Shaping a nanobody against a RelE/ParE family toxin

A tryptophan, set in a helix near the start of the target's chain, is the most distinctive residue of this site. Around it lie a short loop, an acidic glutamate and, farther along the surface, several arginines. The target is a type II toxin-antitoxin system RelE/ParE family toxin from Pseudomonadota, possibly a single domain of it, and the binder is a nanobody of 113 residues. All structures and binding effects here are computed, so experiments might tell a different story.

Target sequence: MIRSFGDAWTKRLFDDEVVKRFQGIARPAKRKLEGLNAAHRLNDLAVPPSNRLERLQGRLKDFHSIRVNGQWRIIFRWIEGEPHEVQLLDHHR

Starting nanobody: EVQLVESGGGVVQPGGSLRLSCVASRIDVSVYNMAWYRQTPGNQRDWLATIRFDGSTFYADSVKGRFTVSRDNAKNTVYLQMNSLRPEDTALYYCRDMAYGYWGQGTLVTVSS

Co-folded model of the target and the binder:
Amino acid sequence: MIRSFGDAWTKRLFDDEVVKRFQGIARPAKRKLEGLNAAHRLNDLAVPPSNRLERLQGRLKDFHSIRVNGQWRIIFRWIEGEPHEVQLLDHHR
Amino acid sequence: EVQLVESGGGVVQPGGSLRLSCVASRIDVSVYNMAWYRQTPGNQRDWLATIRFDGSTFYADSVKGRFTVSRDNAKNTVYLQMNSLRPEDTALYYCRDMAYGYWGQGTLVTVSS
């Protein structure tokens, strides 16, 4: 279960609000957030393989990511079996 | 890219106070979580405090009750009020954005008797 969000816009999307910056990806992003919210173990997120579950490197090495598409990803911390600081980010920004 | 500039460090006696500032550019501190860390030579950066986009705050046990994180959204600035300073608080203090992971250059705090 998602315990916290890392930004206001991702929280609003999860709460089914319209977020202008997420136009065009709102439905697929919401589906991925629901998958994250339902995960019991980190490895649950390795399915489907299109999630491309990975631990980030560099500046965000304490985060994991799953992909929404080639441009957008969801990053999060996995703490005590739950996702924290969940953020939908533009991968190419 | 995100740019973070810390200031307000200096030399202070034990028991003293300092207020650090972190001015952010190209990131909105009202939308994203922001954090303070510190580092002593030869060690990893230690997390101290986080202020979330919704204004909630969280602290490491070592600073709880002595340090207060806050922000001024109009100035796009995050603050760390440090009270009851001890010699072990001597460190380089960093601001970090929790969206893209950028760090500032740091501001040095020295607590010496």
């Amino acid at each position: 279960m998602i315990r916290s969000f890392g930004d206001a816009w991702t929280k609003r999307l999860f709460d089914d609000e319209v977020v202008k910056r997420f136009q065009g990806i709102a439905r697929p992003a919401k589906r991925k957030l629901e998958g994250l919210n339902a995960a019991h173990r980190l490895n649950d997120l390795a399915v489907p393989p299109s999630n491309r579950l990975e631990r980030l490197q560099g500046r965000l090495k304490d985060f994991h990511s799953i992909r929404v598409n080639g441009q957008w990803r969801i990053i999060f911390r996995w703490i005590e079996g739950e996702p924290h600081e969940v953020q939908l980010l533009d991968h190419h920004r | 890219e995100v740019q973070l500039v810390e200031s307000g460090g200096g030399v202070v006696q034990p028991g003293g106070s300092l207020r650090l500032s972190c001015v952010a550019s190209r990131i909105d501190v009202s939308v994203y979580n922001m954090a303070w860390y510190r580092q002593t030579p030869g060690n990893q950066r230690d997390w101290l405090a986080t202020i979330r986009f919704d204004g909630s705050t969280f602290y490491a046990d070592s600073v709880k009750g002595r340090f207060t994180v806050s922000r001024d959204n109009a100035k796009n600035t995050v603050y760390l009020q440090m009270n009851s300073l001890r010699p072990e608080d001597t460190a380089l203090y960093y601001c970090r954005d929790m969206a893209y992971g950028y760090w500032g250059q740091g501001t040095l705090v020295t607590v010496s008797s």

Numbering runs sequentially along each chain and follows no antibody scheme. In the starting model, the binder's CDR1 and CDR2 loops cover the target's stretch from Phe5 to Lys11, which includes the tryptophan, Trp9. The binder's CDR3 reaches a second patch around the target's Arg59 and Asp62. Each trial alters the current lead, meaning the best design so far, and is compared with it. Substitutions are always in the binder.

Trial 1 combines Phe53 to Tyr in CDR2 with Tyr100 to Gln in CDR3, and the pair ranks worse. In the starting design, Phe53 lies against the target's Phe5, Gly6, Asp7, Ala8 and Lys11. Tyr100 touches the target's Leu89 and uses its backbone to hydrogen bond with the target's Arg59. The variant cannot be placed reliably on the target, so its contacts are unknown. Trading a ring for a flexible amide is a bigger chemical change than adding a hydroxyl, but this trial cannot separate the two. Neither is kept.

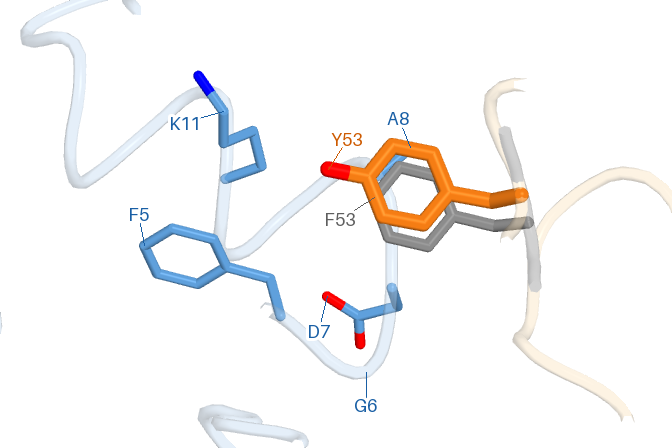
Phe53 to Tyr beside the target's Phe5 to Ala8 and Lys11, with the old side chain in gray, the new one in orange and target residues in blue. Each close-up shows one of several predicted models, with close polar atoms joined by dashes; the description keeps to bonds found in a majority of the models.

Trial 2 changes Gly101 to Ala in CDR3, and predicted binding is sharply reduced. Gly101 only grazes the target's Arg59 and Leu60, yet with one added methyl group the model no longer settles on a pose. Glycine fits tight spaces and allows backbone angles that other residues resist, so CDR3 may need it for clearance or for shape. The starting design remains the current lead.

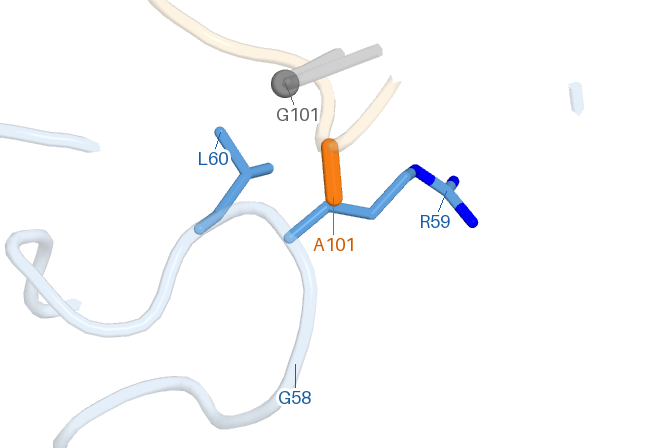
Gly101 to Ala, laid onto the earlier pose near the target's Gly58, Arg59 and Leu60.

Trial 3 pairs Arg52 to Tyr with Phe53 to Tyr, both in CDR2, and comes out ahead in the prediction. Arg52 hardly reaches the target's Ser4, whereas Tyr52 hydrogen bonds to it and rests against both Ser4 and the target's Glu85. Tyr53 still covers the target's Phe5 through Ala8, though it loses Lys11, and a backbone hydrogen bond between the binder's Val31 and the target's Ala8 also disappears. The new contacts are at position 52, but neither substitution is tested alone, so the credit belongs to the pair. Both are carried forward. That Tyr53 can be part of an improved design also casts some suspicion on Gln100 in the first trial.

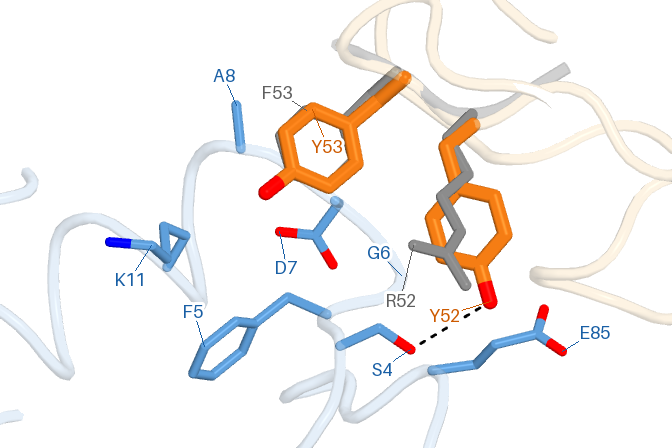
Arg52 to Tyr and Phe53 to Tyr, with the target's Ser4 to Ala8, Lys11 and Glu85.

Trial 4 changes Val31 to Leu in CDR1, a substitution expected to enhance affinity. Both side chains lean on the target's Trp9, and with leucine in place the binder's neighboring Tyr32 regains a contact with Trp9 that it had at the start. Leucine is just as nonpolar as valine but reaches farther, which plausibly suits the broad face of a tryptophan ring. Leu31 joins the current lead.

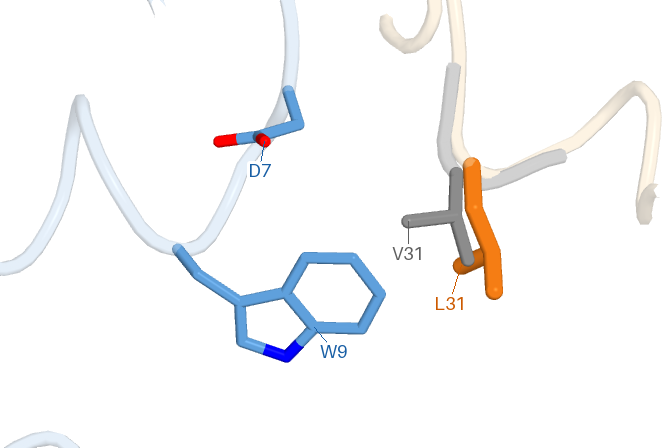
Val31 to Leu next to the target's Asp7 and Trp9.

In trial 5, Asn33 to Ser in CDR1 is strongly disfavored by the calculation. In the current lead, Asn33 sits against the target's Gly6 and hydrogen bonds to both the backbone of Phe5 and Glu85. The serine variant has no dependable pose. Serine is polar too, but its short hydroxyl probably cannot bridge partners that the asparagine amide reaches together. Asn33 stays.

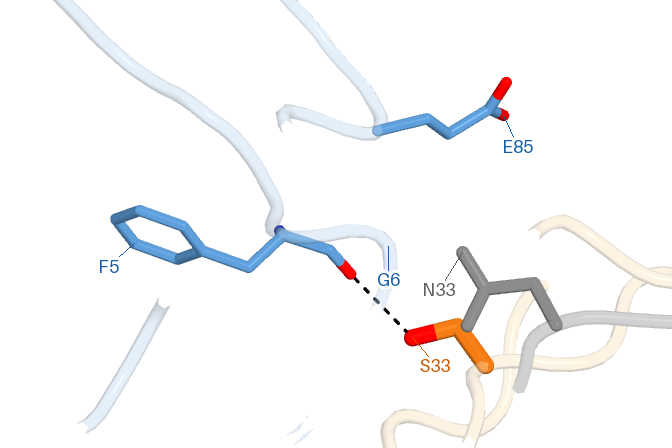
Asn33 to Ser among the target's Phe5, Gly6 and Glu85.

Trial 6 makes Tyr53 to Arg together with Gly101 to Asn, and the result ranks far worse. The variant gives up the ring that covers the target's Phe5 through Ala8, along with the glycine beside the target's Arg59 and Leu60, and no trustworthy complex emerges. Since alanine alone was so costly at position 101, asparagine could account for the whole loss. The trial therefore says little about arginine at 53, and both substitutions are dropped.

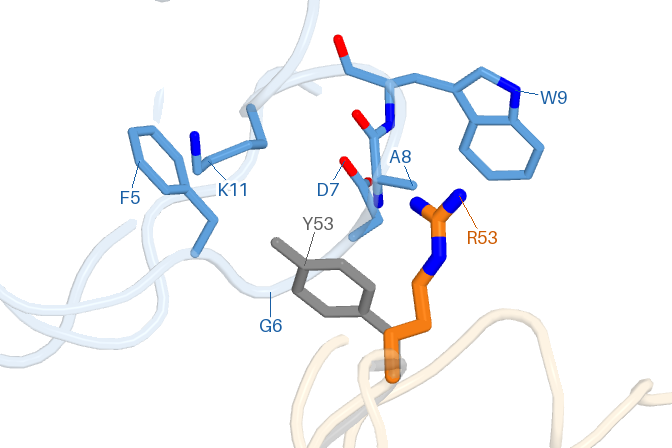
Tyr53 to Arg, laid onto the earlier pose along the target's Phe5 to Trp9 and Lys11.

Trial 7 changes Tyr52 to Asn, and predicted binding is reduced. Tyrosine hydrogen bonds to the target's Ser4 and lies against Ser4 and Glu85, while asparagine keeps no lasting contact with the target. It seems too small to span the gap, and the ability to form hydrogen bonds is of little use without a partner in reach. The current lead keeps Tyr52.

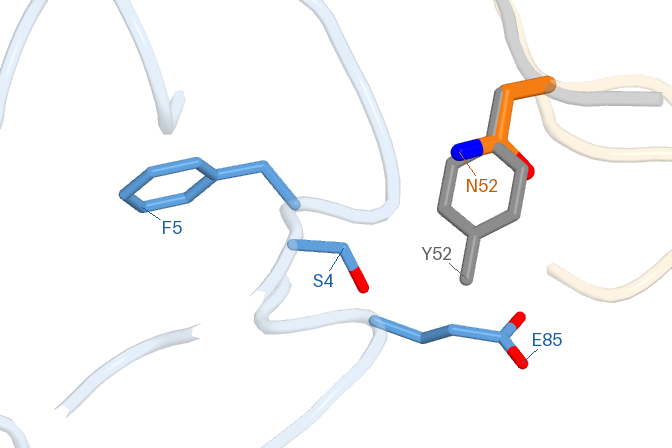
Tyr52 to Asn near the target's Ser4, Phe5 and Glu85.

With Tyr32 to Lys in CDR1, trial 8 falls far behind in the prediction. Tyr32 rests against the target's Asp7 and Trp9, and without it the binder's placement becomes uncertain. A lysine might look like a good match for the negative Asp7, but a flexible, charged chain is probably a poor replacement for a flat ring beside the tryptophan. The substitution is discarded.

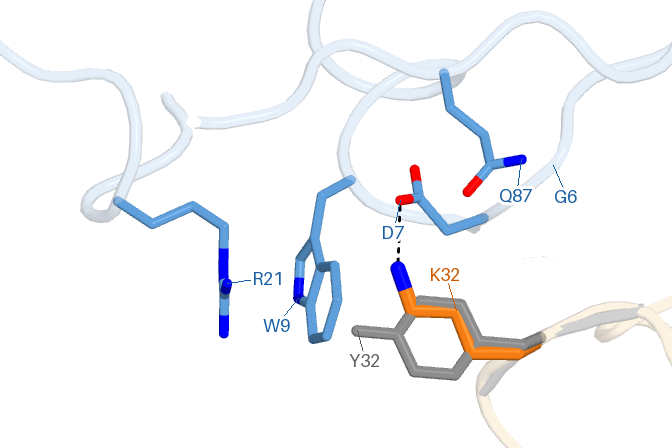
Tyr32 to Lys, with the target's Gly6, Asp7, Trp9, Arg21 and Gln87.

Trial 9 joins Tyr52 to Met with Tyr102 to Lys in CDR3, and is expected to reduce affinity greatly. In the current lead, Tyr52 meets the target's Ser4 and Glu85, and Tyr102 lies against the target's Arg59. The variant yields no clear binding arrangement. Methionine lacks the ring and hydroxyl of tyrosine, and lysine would bring a positive charge close to an arginine. Either could be responsible, and neither is kept.

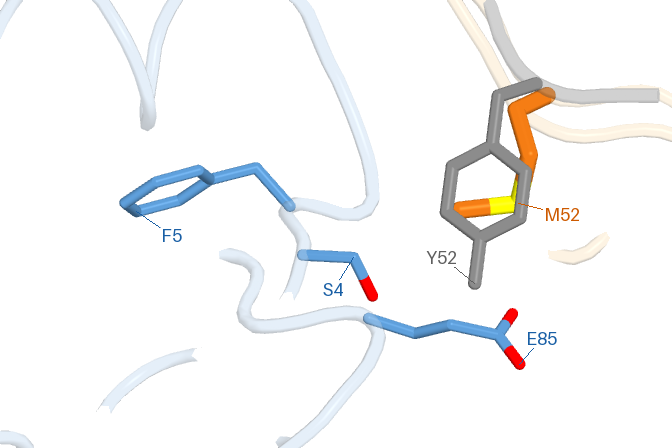
Tyr52 to Met beside the target's Ser4, Phe5 and Glu85.

Trial 10 changes Arg96 to Tyr and Tyr102 to Ile, both in CDR3, and predicted binding drops steeply. Arg96 forms a salt bridge with the target's Asp62 and a hydrogen bond to the backbone of the target's Arg59, while Tyr102 rests on Arg59. The model finds no convincing pose for the variant. Tyrosine cannot supply the charge for that salt bridge, and isoleucine offers no flat face to an arginine, but their separate costs are unknown. The current lead stands.

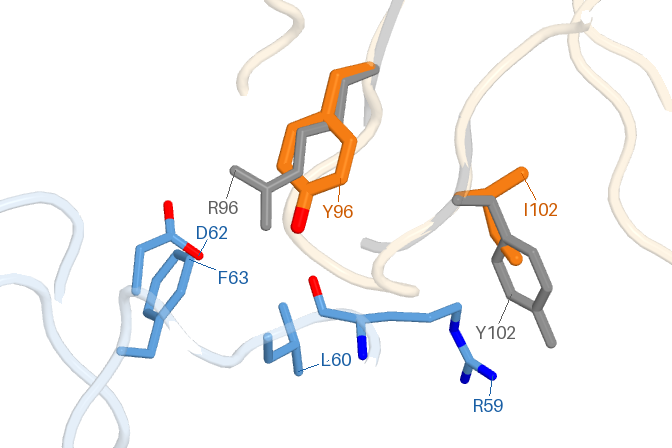
Arg96 to Tyr and Tyr102 to Ile, laid onto the earlier pose by the target's Arg59, Leu60, Asp62 and Phe63.

In trial 11, Thr50 to Ser in CDR2 is favored by the calculation. Neither residue holds a contact with the target, and the only change noted at the interface is that the binder's Tyr52 loses its hydrogen bond to the target's Ser4. The contacts do not explain the gain, although removing a methyl group could let nearby side chains settle differently. Ser50 is carried forward, and the bond to Ser4 appears to be dispensable.

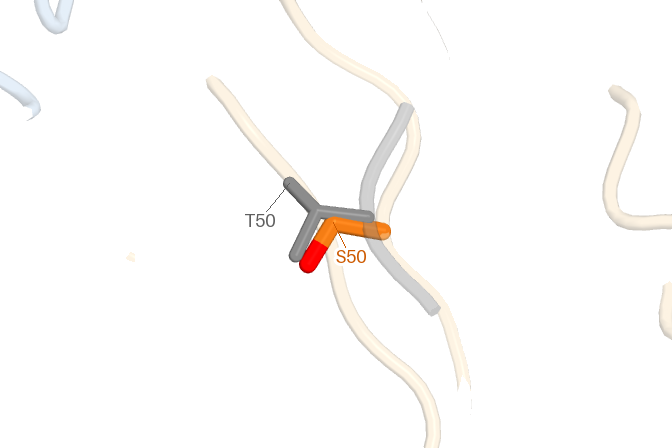
Thr50 to Ser, with no target residue close enough to be drawn.

Trial 12 changes Gly101 to Ser and ranks much worse. The glycine's light touch on the target's Arg59 and Leu60 again gives way to a complex that cannot be modelled with confidence. Small side chains, one nonpolar and one polar, have now each been costly on their own, which suggests that the difficulty is having any side chain here. Gly101 stays.

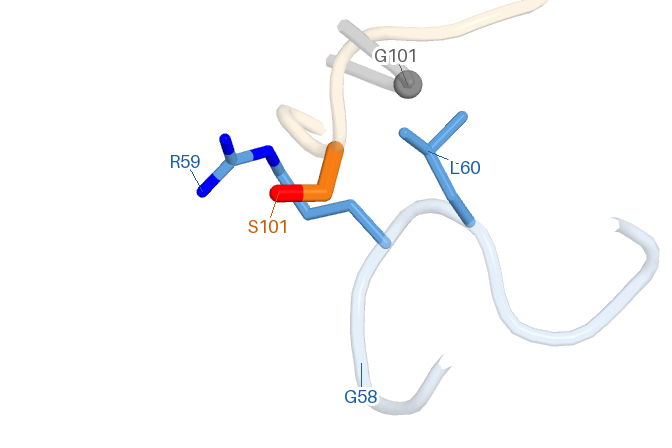
Gly101 to Ser, laid onto the earlier pose near the target's Gly58, Arg59 and Leu60.

Trial 13, Tyr100 to Leu, comes out behind in the prediction. Leu100 makes the same backbone hydrogen bond to the target's Arg59 as Tyr100, so the contacts do not account for the difference. The ring may help support the CDR3 loop in a way that leucine only partly matches. Tyr100 is retained.

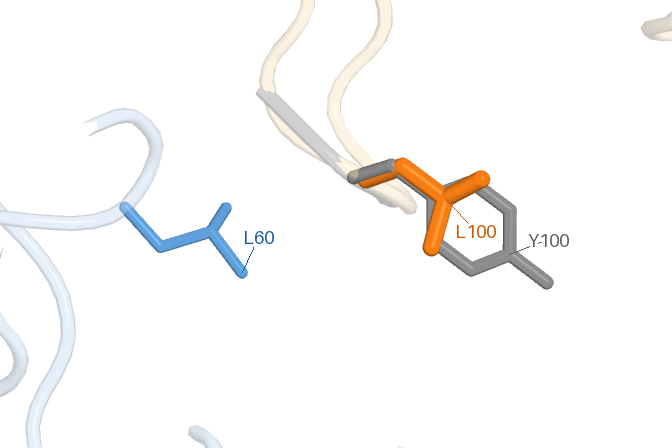
Tyr100 to Leu beside the target's Leu60.

Trial 14 changes Tyr52 to His, and predicted binding is improved. Tyrosine by now rests against the target's Ser4 and Glu85, while histidine touches only Glu85. The design thus gains despite a smaller footprint. A compact, polar ring may sit more comfortably by the acidic glutamate while still reaching it, as asparagine did not, although no hydrogen bond or salt bridge is seen. His52 enters the current lead.

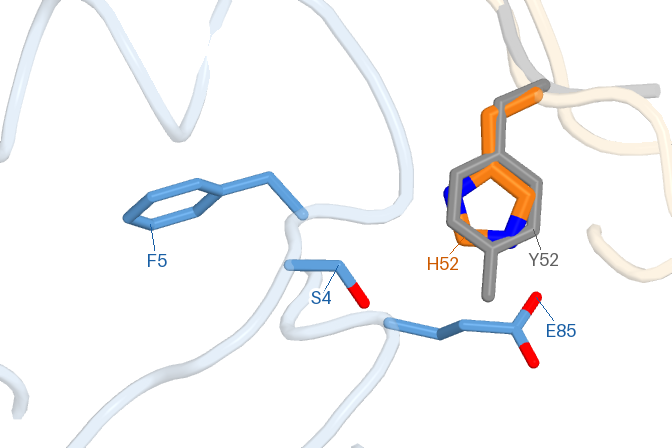
Tyr52 to His, with the target's Ser4, Phe5 and Glu85.

In trial 15, Tyr100 to Gly is heavily disfavored by the calculation. In the current lead, Tyr100 lies against the target's Arg93 as well as bonding to Arg59 through its backbone. With glycine, the pose is no longer well defined. Glycine could in principle make the same backbone bond, but it removes the side chain and, next to Gly101, probably leaves the loop too loose. Together with the milder loss for leucine, this points to a need for bulk, with the aromatic ring preferred. Tyr100 remains.

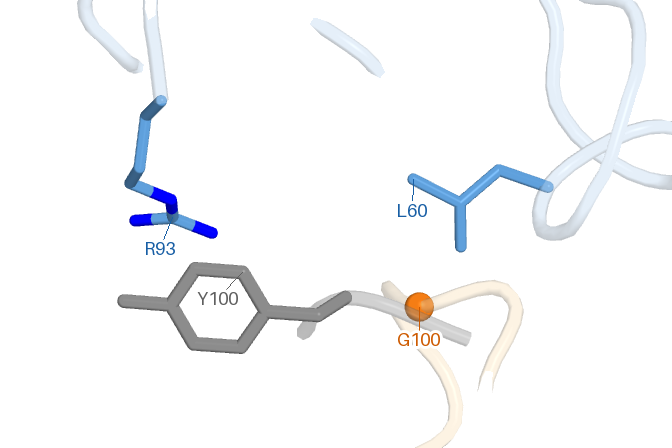
Tyr100 to Gly, laid onto the earlier pose near the target's Leu60 and Arg93.

Trial 16 changes Tyr32 to Asn, which is expected to reduce affinity. The tyrosine's contacts with the target's Asp7 and Trp9 vanish, and asparagine merely brushes the target's Gly6. As with lysine, the likely cost is the missing ring, here replaced by a side chain too short to cover the same surface. The substitution is not kept.

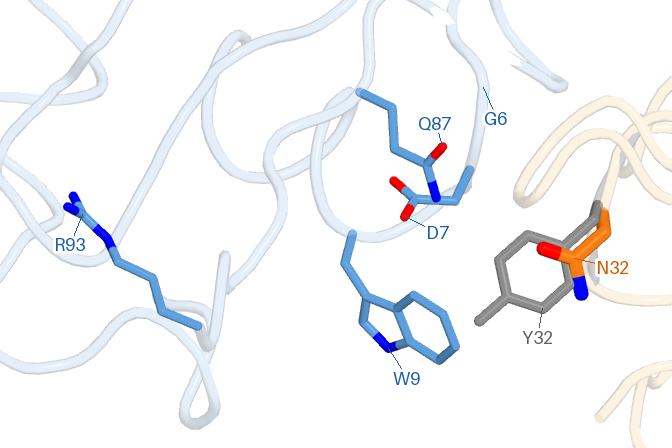
Tyr32 to Asn, with the target's Gly6, Asp7, Trp9, Gln87 and Arg93.

Trial 17 changes Tyr53 to Val and lands far behind in the prediction. Tyr53 spreads across the target's Phe5, Gly6, Asp7 and Ala8, whereas the valine variant cannot be positioned with any certainty. A short, branched side chain probably cannot cover this stretch as the ring of tyrosine or phenylalanine does, so being nonpolar seems not to be enough. Tyr53 stays.

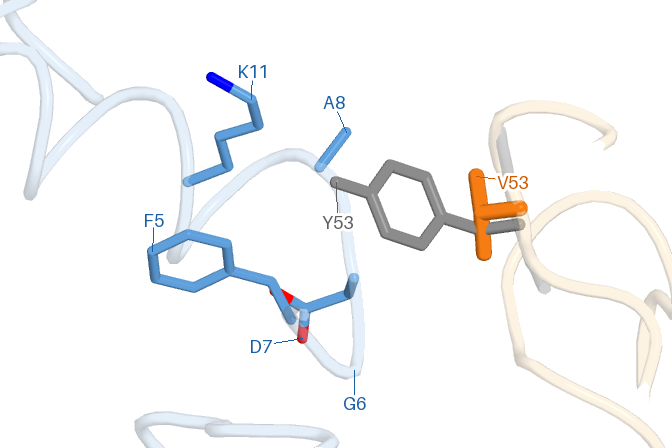
Tyr53 to Val, laid onto the earlier pose along the target's Phe5 to Ala8 and Lys11.

The best design overall is the one from trial 14, carrying Val31 to Leu, Thr50 to Ser, Arg52 to His and Phe53 to Tyr. It ranks far better than the start, and its interface is predicted with confidence. CDR3 keeps its original sequence, and in the final model the binder's Met98 rests on the target's Phe63 and Arg77, while the backbone of the binder's Ala99 hydrogen bonds to the target's Arg93.

Final nanobody: EVQLVESGGGVVQPGGSLRLSCVASRIDVSLYNMAWYRQTPGNQRDWLASIHYDGSTFYADSVKGRFTVSRDNAKNTVYLQMNSLRPEDTALYYCRDMAYGYWGQGTLVTVSS

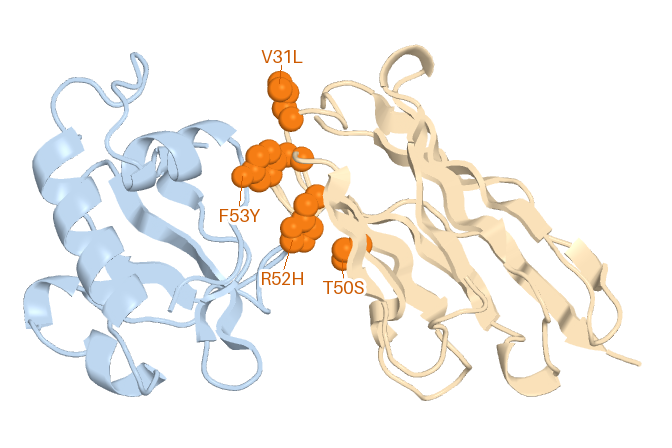
The whole final complex, with the target in pale blue, the binder in pale orange and the side chains that differ from the start as orange spheres.

For this target, the predictions favor a binder that holds two patches. At the first, they favor leucine at binder position 31 and tyrosine at 32 against the target's Trp9, asparagine at 33 to bridge the target's Phe5 backbone and Glu85, and an aromatic ring at 53 across the target's Phe5 to Ala8. Beside Glu85, histidine is the best residue tried at binder position 52, with serine preferred at 50, away from direct contact.

At the second patch, the predictions favor keeping tyrosine at binder position 100 and glycine at 101. The binder's Arg96, paired with the target's Asp62, and Tyr102, against the target's Arg59, also look worth keeping, though each was changed only alongside another substitution. What the calculations discourage is replacing the rings at 32, 53 and 100 with smaller or more flexible side chains, shortening Asn33, putting asparagine at 52, or adding even a small side chain at 101.